Q: What chemical problem does this site on bacterioferritin, from Pseudomonadota, pose for a binder?

A: Its helices and loops mix nonpolar side chains with positive charges and exposed backbone. Covering the greasy parts risks stripping water from the polar ones. The structures and changes in binding discussed here all come from computation, without confirmation by measurement.

Q: The target sequence is: MKGHPRVIGYLQRAVSHEFSAAQQYVLQAAQAESWGMQQLAAELRQGVKEELCHAETFIRRLLALGVTPRAGELRAPGVGRSHEEMLRLGLATEAEAIRLYGEARWFCERIGDEENREVFARILEDEEDHYQELERQLTALGVKLA

The starting 88-residue minibinder is: SRERDERIVRLLDEFERELREAFREGDERAKEVLRKYAEKLKEFSDDQLVRILIKYLNKQLGKPEWTENDRRYIIEGVQFVREEVRRR

The predicted pose of the binder on its target:
Amino acid sequence: MKGHPRVIGYLQRAVSHEFSAAQQYVLQAAQAESWGMQQLAAELRQGVKEELCHAETFIRRLLALGVTPRAGELRAPGVGRSHEEMLRLGLATEAEAIRLYGEARWFCERIGDEENREVFARILEDEEDHYQELERQLTALGVKLA
Amino acid sequence: SRERDERIVRLLDEFERELREAFREGDERAKEVLRKYAEKLKEFSDDQLVRILIKYLNKQLGKPEWTENDRRYIIEGVQFVREEVRRR
């Protein structure tokens, strides 16, 4: 069923999450640049663009359902005081996206909301890829995960 | 306002209570309850969450028959909006 109040709630939380992630990555990119880590800064700036594209996709779904998107409070961003801490904060941000979008996809499937299920599934896949990349980078730093 | 939010919450509490009783009697009684509360909720139609719920209820009223999942999801929709209003 399209437009169930809980699906709309998921879409609104998704918009807030994506803007919070984008804000965090903007700050982290500037920090990485100040450390002289030009490649990391470039990757973080690309992440900003991807998260904003995700936000726009969720906003379009809300508008299609006749809902005016509301900007919720943004999560206070954590920048990190080291390369490792920055990556760990990124990992936590992606883990929250995976949890949220996984729940949303499952609920959309339950109620037969295929259009929104597909949107959450596609973006969930992107976030899982981001999470795996962050894990690889942390492992390359010698950090033991789990 | 907080006072207005409290009125919405109380109305949704009444709605869920009557709706659960109505489901025990049958879907025609439940549809009467949906119509009753969709009308009462119009007082708060300036509220986005309330408009979302009203639109959803009207879609359910347009269905010729409800499945057990439909009944459950109607209740879940009322509960969700109440909790969101409480939270803000």

Each trial mutates the best binder so far, the incumbent. Trial 1 makes Ile52Val and Phe80Met. Ile52, in binder helix 3, touches target Pro5, Ile8 and Val67; Phe80, in helix 4, touches target Pro5, Arg6 and Gly9. What happens?

A: Predicted binding is greatly reduced, and no reliable pose emerges. Both mutations may thin the cover over target Pro5, but their effects cannot be separated.

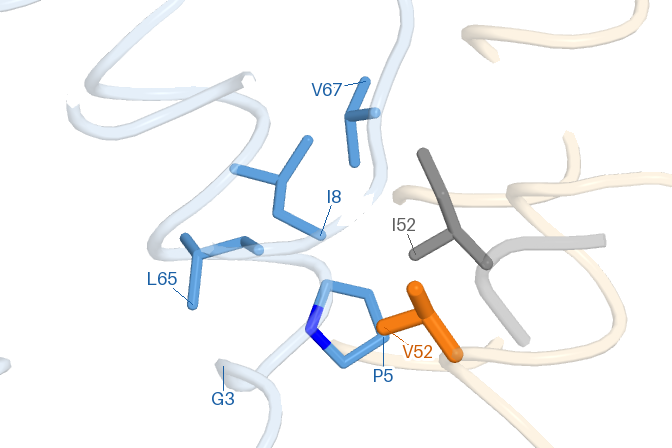
Ile52Val near target Pro5, Ile8 and Val67, with the old side chain gray, the new one orange and target residues blue. These views use one predicted model apiece and draw its polar contacts as dashes; the text follows the consensus of the predictions, so the two can differ.

Q: Trial 2 pairs Gln48Glu with Ile52Arg, again replacing that isoleucine. Gln48 hydrogen-bonds to target Gln12 and the Thr68 backbone, and rests against Arg70.

A: The pair is predicted to diminish binding sharply, leaving the binder's placement uncertain. A charge at 52 plausibly suits its nonpolar surroundings poorly, though Glu48 may contribute.

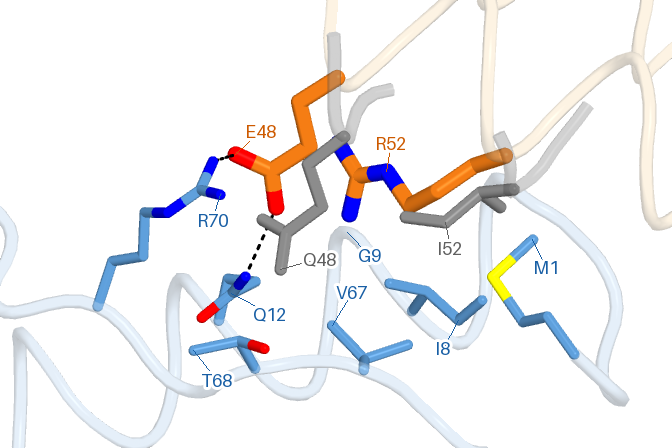
Gln48Glu and Ile52Arg near target Ile8, Gln12, Val67 and Arg70.

Q: In trial 3, Val81Phe enlarges a helix 4 residue that touches target Pro5.

A: Predicted binding is much reduced, with no dependable pose. The ring probably needs more room than this spot offers.

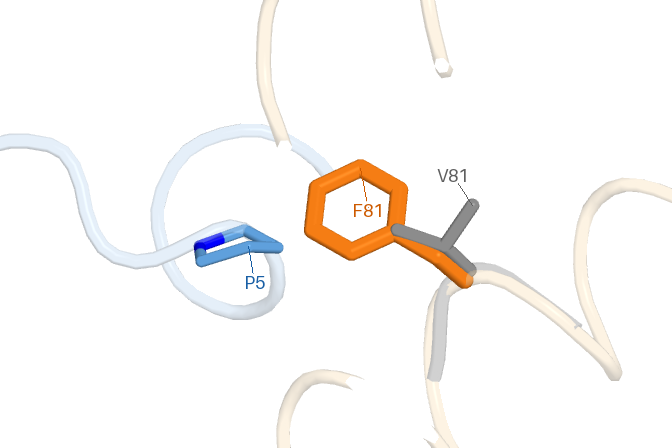
Val81Phe laid onto the earlier pose, beside target Pro5.

Q: Trial 4 is Tyr73Ala. This helix 4 tyrosine lies against target Arg110 and Ile111, and its backbone hydrogen-bonds to target His4.

A: This is predicted to boost binding, and it carries forward. Ala73 keeps the His4 bond and Ile111 contact. Binder Asn69 gains a hydrogen bond to the target Arg110 backbone, Arg72 meets that arginine, and Lys55 meets target Lys2, although Gln48 and Lys55 lose their hydrogen bonds. Removing the ring may let helix 4 settle more snugly.

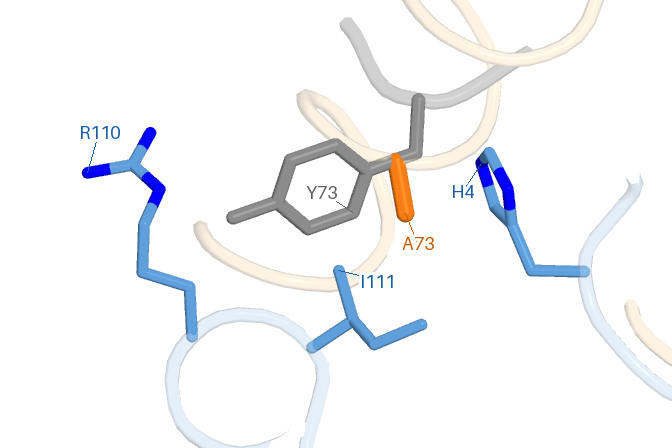
Tyr73Ala beside target His4, Arg110 and Ile111.

Q: What about trial 5, Lys59Gln with Phe80Tyr? Lys59, in helix 3, touches target Lys2 and hydrogen-bonds to its backbone. Phe80 now covers target Pro5 and Arg6.

A: Predicted binding is improved, so both mutations stay. Gln59 keeps the Lys2 interactions and adds target Met1, while Tyr80 preserves the ring's contacts. Removing a positive charge beside Lys2 may help, but neither mutation is isolated.

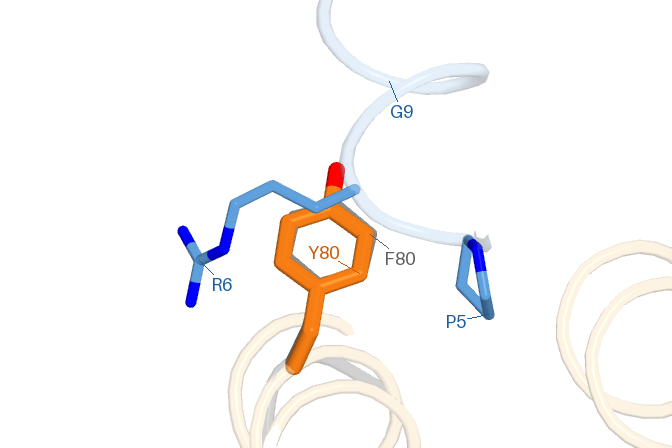
Phe80Tyr with target Pro5, Arg6 and Gly9.

Q: Trial 6 makes Phe44Tyr in helix 2, where the phenylalanine has no lasting contact with the target.

A: Predicted binding is essentially unchanged, and the incumbent stands. Tyr44 also stays clear, presumably leaving its hydroxyl nothing on the target to engage.

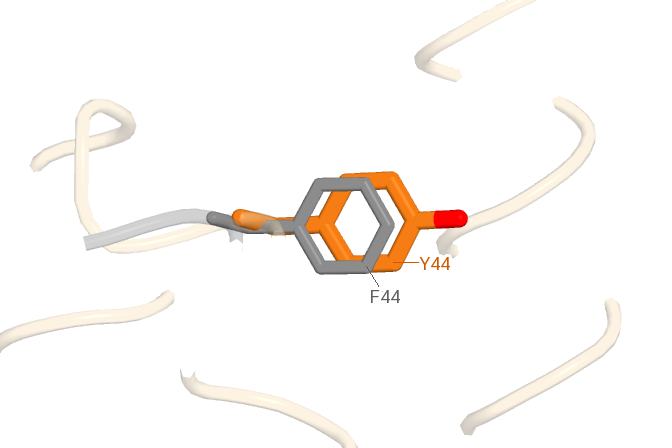
Phe44Tyr, with no target residue near enough to be drawn.

Q: Trial 7 takes Ile52Arg alone. The isoleucine currently touches target Pro5 and Ile8.

A: A steep fall in binding is predicted, and the pose becomes unreliable. Arginine is thus enough without Glu48, probably because a long, charged side chain fits badly against this nonpolar patch.

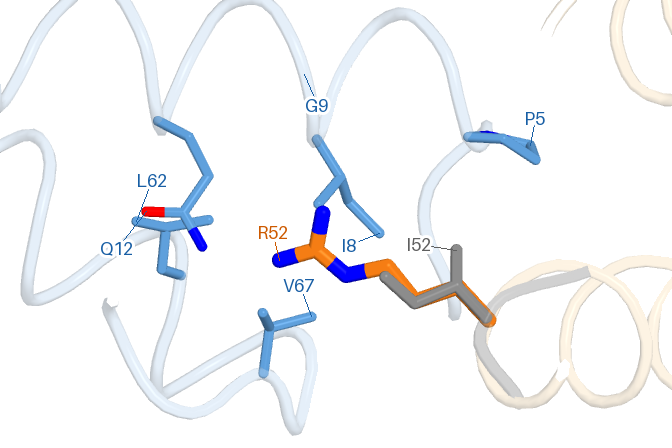
Ile52Arg laid onto the earlier pose, near target Pro5, Ile8 and Val67.

Q: Glu76, in helix 4, forms a salt bridge with target Arg110. How does Glu76Arg fare in trial 8?

A: It is predicted to diminish binding severely, and no convincing complex forms. The reversal likely turns attraction into repulsion.

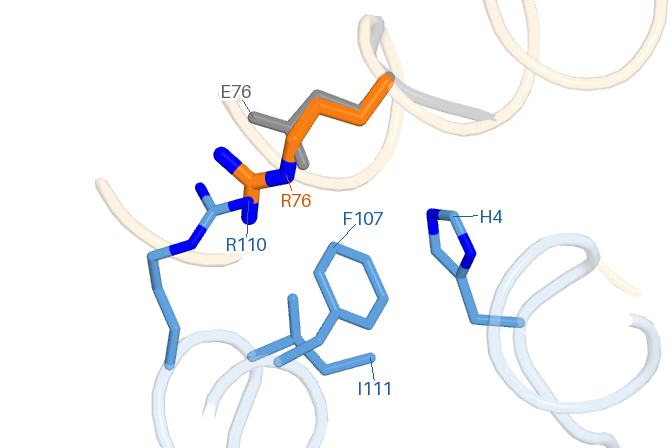
Glu76Arg laid onto the earlier pose, near target His4, Phe107 and Arg110.

Q: Trial 9 combines Asn69Lys and Asp70Glu in helix 4. Asn69 hydrogen-bonds to the target Arg110 backbone; Asp70 makes no consistent contact.

A: Predicted binding stays about level, so neither is kept. Lys69 leans on Arg110 in place of the hydrogen bond, Glu70 remains unengaged, and binder Glu83 gains a salt bridge with target Arg6. These exchanges may roughly cancel.

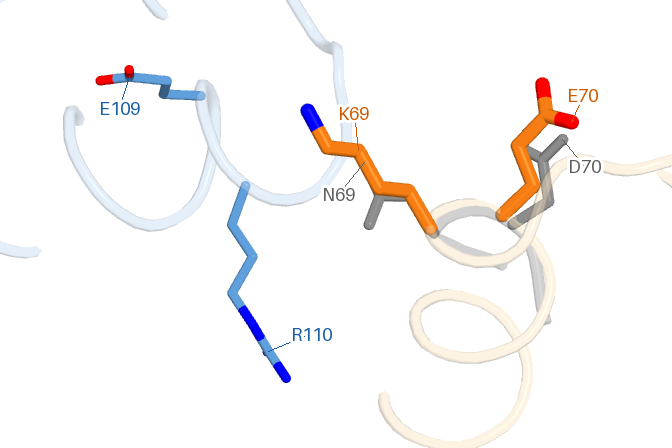
Asn69Lys and Asp70Glu near target Glu109 and Arg110.

Q: Trial 10 makes Gln48His, Lys55Tyr, Tyr56His and Glu76Arg. Gln48 only grazes target Gln12, Val67, Thr68 and Arg70, and Lys55 brushes target Lys2, Leu65 and Gly66. Tyr56 covers target His4 and Pro5, while Glu76 pairs with target Arg110.

A: Predicted binding is drastically reduced, without a trustworthy pose. Glu76Arg could account for that alone, so little can be inferred about the others.

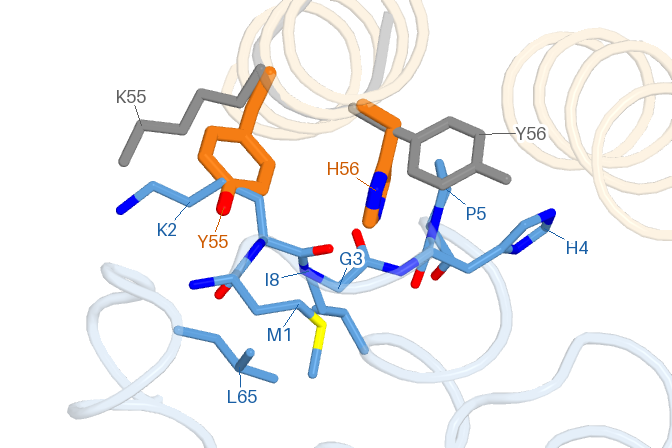
Tyr56His and Lys55Tyr laid onto the earlier pose, near target Lys2, His4 and Pro5.

Q: Trial 11 brings Phe23Leu, Gln59Val, Trp66Leu and Ala73Glu. Phe23 in helix 1 and Trp66 in a loop have no regular target partners. Gln59 touches target Met1 and Lys2, bonding to the latter's backbone, and Ala73 meets target His4 and Ile111.

A: Together they are predicted to diminish binding greatly, and the pose is unresolved. Glu73 may crowd the interface, Val59 has no side-chain group for hydrogen bonding, and losing two aromatics might disturb the binder's fold.

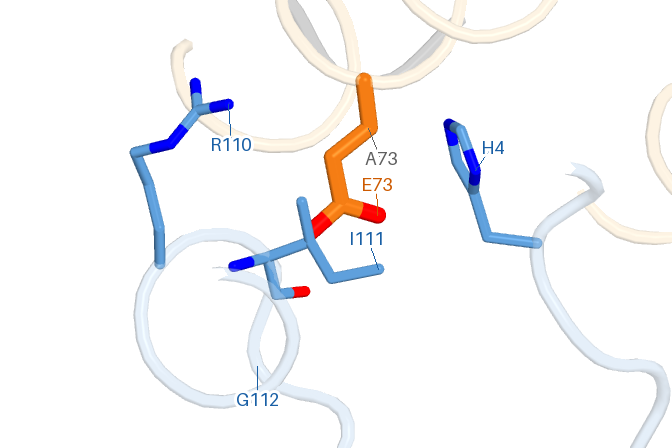
Ala73Glu laid onto the earlier pose, near target His4, Arg110 and Ile111.

Q: In trial 12 come Tyr56Gln, Gln59Ser, Tyr80Trp and Val81Phe. Gln59 holds target Met1 and Lys2. The other three all touch target Pro5, with Tyr56 also reaching His4 and Tyr80 reaching Arg6.

A: Predicted binding is far lower. The binder adopts a different pose, with Gln56 against target Arg99, Trp80 against target Ile98, Gly102 and Trp106, and Ser59 and Phe81 disengaged. Remodelling so much around Pro5 probably spoils the original fit, and Val81Phe is already suspect.

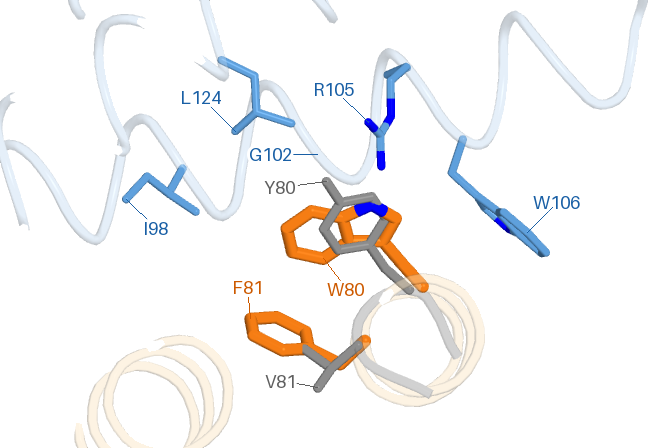
Tyr80Trp and Val81Phe near target Ile98, Gly102 and Trp106, with the old binder laid onto the new pose.

Q: Trial 13 makes Arg24Lys, Ser45Gly, Asn69Lys and Arg72Phe. Arg24 in helix 1 and Ser45 in a loop lack stable target contacts. Asn69 bonds to the target Arg110 backbone, and Arg72 sits near that arginine's like charge.

A: Predicted binding is improved, and all four join the incumbent. Phe72 lies against target Phe107, Arg110 and Ile111. Lys69 touches the latter two and hydrogen-bonds to the target Glu109 backbone, while Lys24 and Gly45 stay unengaged. Binder Leu53, Tyr56 and Glu76 gain target Pro5, Gly3 and His4 respectively, though Glu76 loses its Arg110 bridge. Trading repulsion for aromatic packing at 72 is an appealing explanation, but that mutation is not isolated.

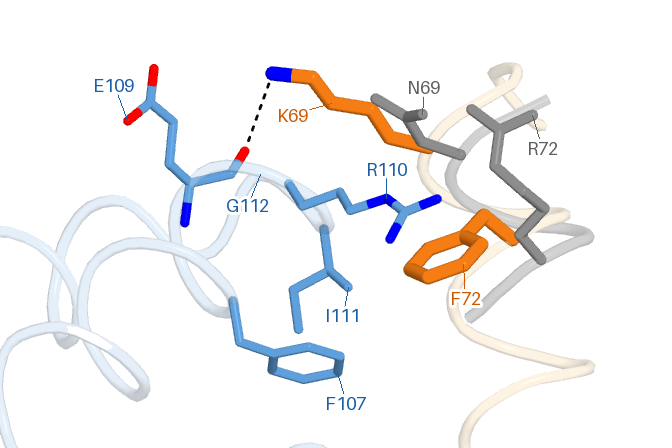
Asn69Lys and Arg72Phe with target Phe107, Glu109, Arg110 and Ile111.

Q: Trial 14 tries Tyr56Phe, Phe72Leu, Ala73Val and Tyr80Glu. Tyr56 covers target Gly3, His4 and Pro5; Phe72 covers target Phe107, Arg110 and Ile111. Ala73 meets target His4 and Ile111, and Tyr80 meets target Pro5 and Arg6.

A: The set is predicted to diminish binding heavily. Phe56 trades Gly3 for target Met1, Val73 adds Met1, and Glu80 forms a salt bridge with Arg6. But Leu72 scarcely reaches Arg110, binder Gln59 releases target Lys2, and Leu53 leaves Pro5. Lost packing seems to outweigh the charge pairing, even with Glu76 bridging to Arg110 again.

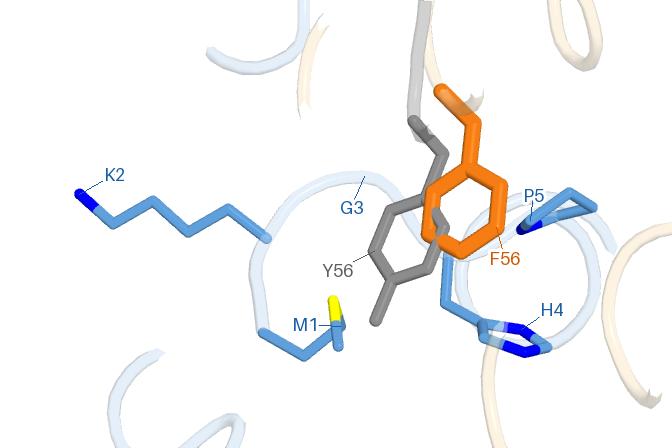
Tyr56Phe near target Met1, Gly3, His4 and Pro5.

Q: Trial 15 combines Arg51Leu, Gln59Ala, Ala73Asn and Gly77Ala. Arg51, in helix 3, has no persistent target partner, and Gln59 holds target Met1 and Lys2. The backbones of Ala73 and Gly77 both bond to target His4, with Ala73 also touching Ile111.

A: Predicted binding is reduced. Both His4 bonds survive, Asn73 adds one to the Ile111 backbone, and Ala77 touches His4 and Pro5. Leu51 stays unengaged, and Ala59 retains only packing against Lys2. Binder Lys69 loses target Glu109 and Arg110, and Leu53 loses Pro5. Extra bulk at 73 and 77 may shift the helix, though the lost hydrogen bond at 59 could also matter.

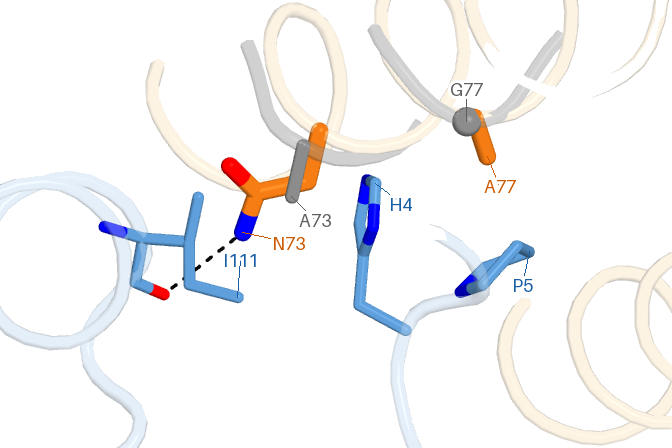
Ala73Asn and Gly77Ala beside target His4, Pro5 and Ile111.

Q: Trial 16 pairs Gln59Leu with Tyr80Asp. Gln59 touches target Met1 and bonds to the Lys2 backbone; Tyr80 spans target Pro5 and Arg6.

A: A large drop in binding is predicted. Leu59 merely skims Lys2, and Asp80 forms a salt bridge with Arg6 but abandons Pro5. Binder Leu53, Glu76 and Glu83 lose their links to target Pro5, His4 and Arg6 respectively. An acid seems a poor substitute for the ring, though Leu59 may share the blame.

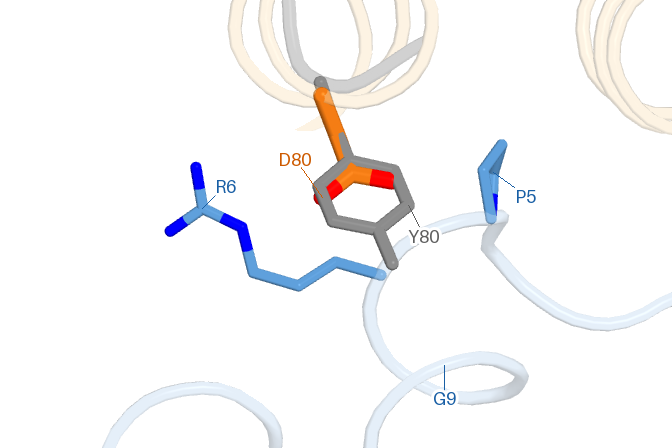
Tyr80Asp with target Pro5, Arg6 and Gly9.

Q: Glu83, in helix 4, has a salt bridge with target Arg6. What does Glu83Ser do in trial 17?

A: Predicted binding hardly changes, and the incumbent remains. Ser83 loses contact, so the bridge apparently adds little, perhaps because water competes for both charges.

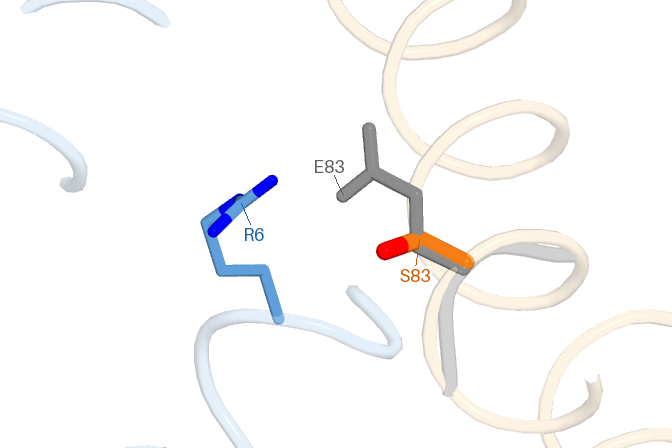
Glu83Ser near target Arg6.

Q: Trial 18 is Ile52Thr, at the residue touching target Pro5 and Ile8.

A: Predicted binding is about the same, and Ile52 stays. Threonine keeps both contacts, although binder Glu83 loses its bridge to target Arg6. A compact, branched, uncharged residue seems sufficient. That casts suspicion on Phe80Met in trial 1, albeit in a different background.

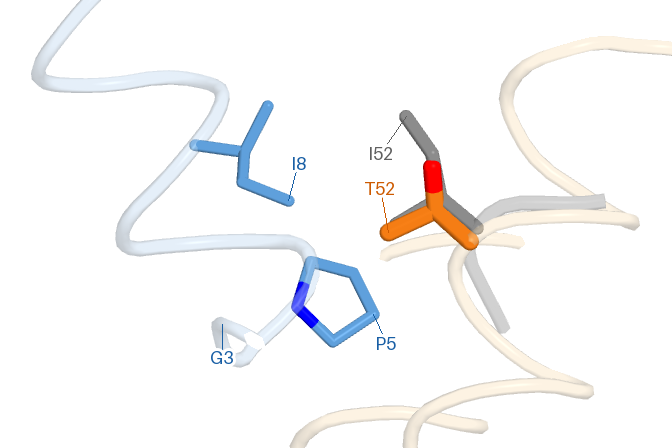
Ile52Thr beside target Gly3, Pro5 and Ile8.

Q: Trial 19 makes Phe72Leu and Ala73Lys. Phe72 lies against target Phe107, Arg110 and Ile111, while Ala73 touches Ile111 and bonds to target His4.

A: Predicted binding is strongly reduced. Lys73 retains alanine's contacts, but Leu72 disengages. Binder Leu53, Tyr56 and Lys69 lose their links to target Pro5, Gly3 and Glu109, although Gln48 regains its bond to the target Thr68 backbone and Glu76 its Arg110 bridge. Losing the ring and adding a bulky positive residue near Arg110 could each be responsible.

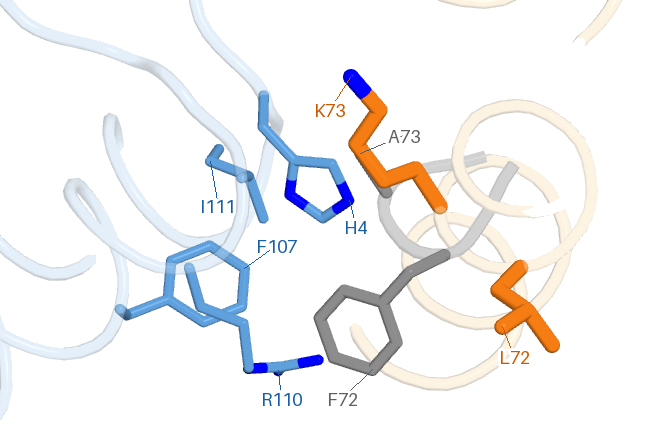
Ala73Lys and Phe72Leu near target His4, Phe107, Arg110 and Ile111.

Q: Which design is best overall?

A: The one from trial 13, carrying Arg24Lys, Ser45Gly, Lys59Gln, Asn69Lys, Arg72Phe, Tyr73Ala and Phe80Tyr. Its predicted binding is greatly improved over the start, and its interface is modelled with confidence.

Its sequence is: SRERDERIVRLLDEFERELREAFKEGDERAKEVLRKYAEKLKEFGDDQLVRILIKYLNQQLGKPEWTEKDRFAIIEGVQYVREEVRRR

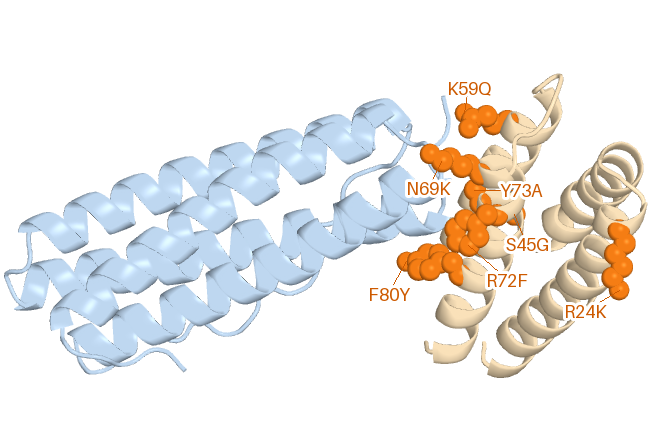
The final complex, with the target pale blue, the binder pale orange and side chains differing from the start as orange spheres.

Q: What does this target want from a binder?

A: The predictions favor helices 3 and 4 enclosing target Pro5 with binder Ile52, Leu53, Tyr56, Tyr80 and Val81. Position 52 suits a compact, uncharged residue, 80 phenylalanine or tyrosine, and 81 valine over phenylalanine. Small Ala73 and Gly77 offer backbone hydrogen bonds to target His4, and neutral, polar Gln59 engages the target Lys2 backbone. Phe72 covers target Phe107, Arg110 and Ile111, with Lys69 alongside. Glu76 suits the positive surroundings, pairing with target Arg6 in the final model, whereas the Glu83 bridge looks dispensable.

The predictions argue against arginine at 52 or 76 and large rings at 73 or 81. Less certainly, since those mutations come in groups, they disfavor leucine at 72 and giving up the ring at 80 for a salt bridge.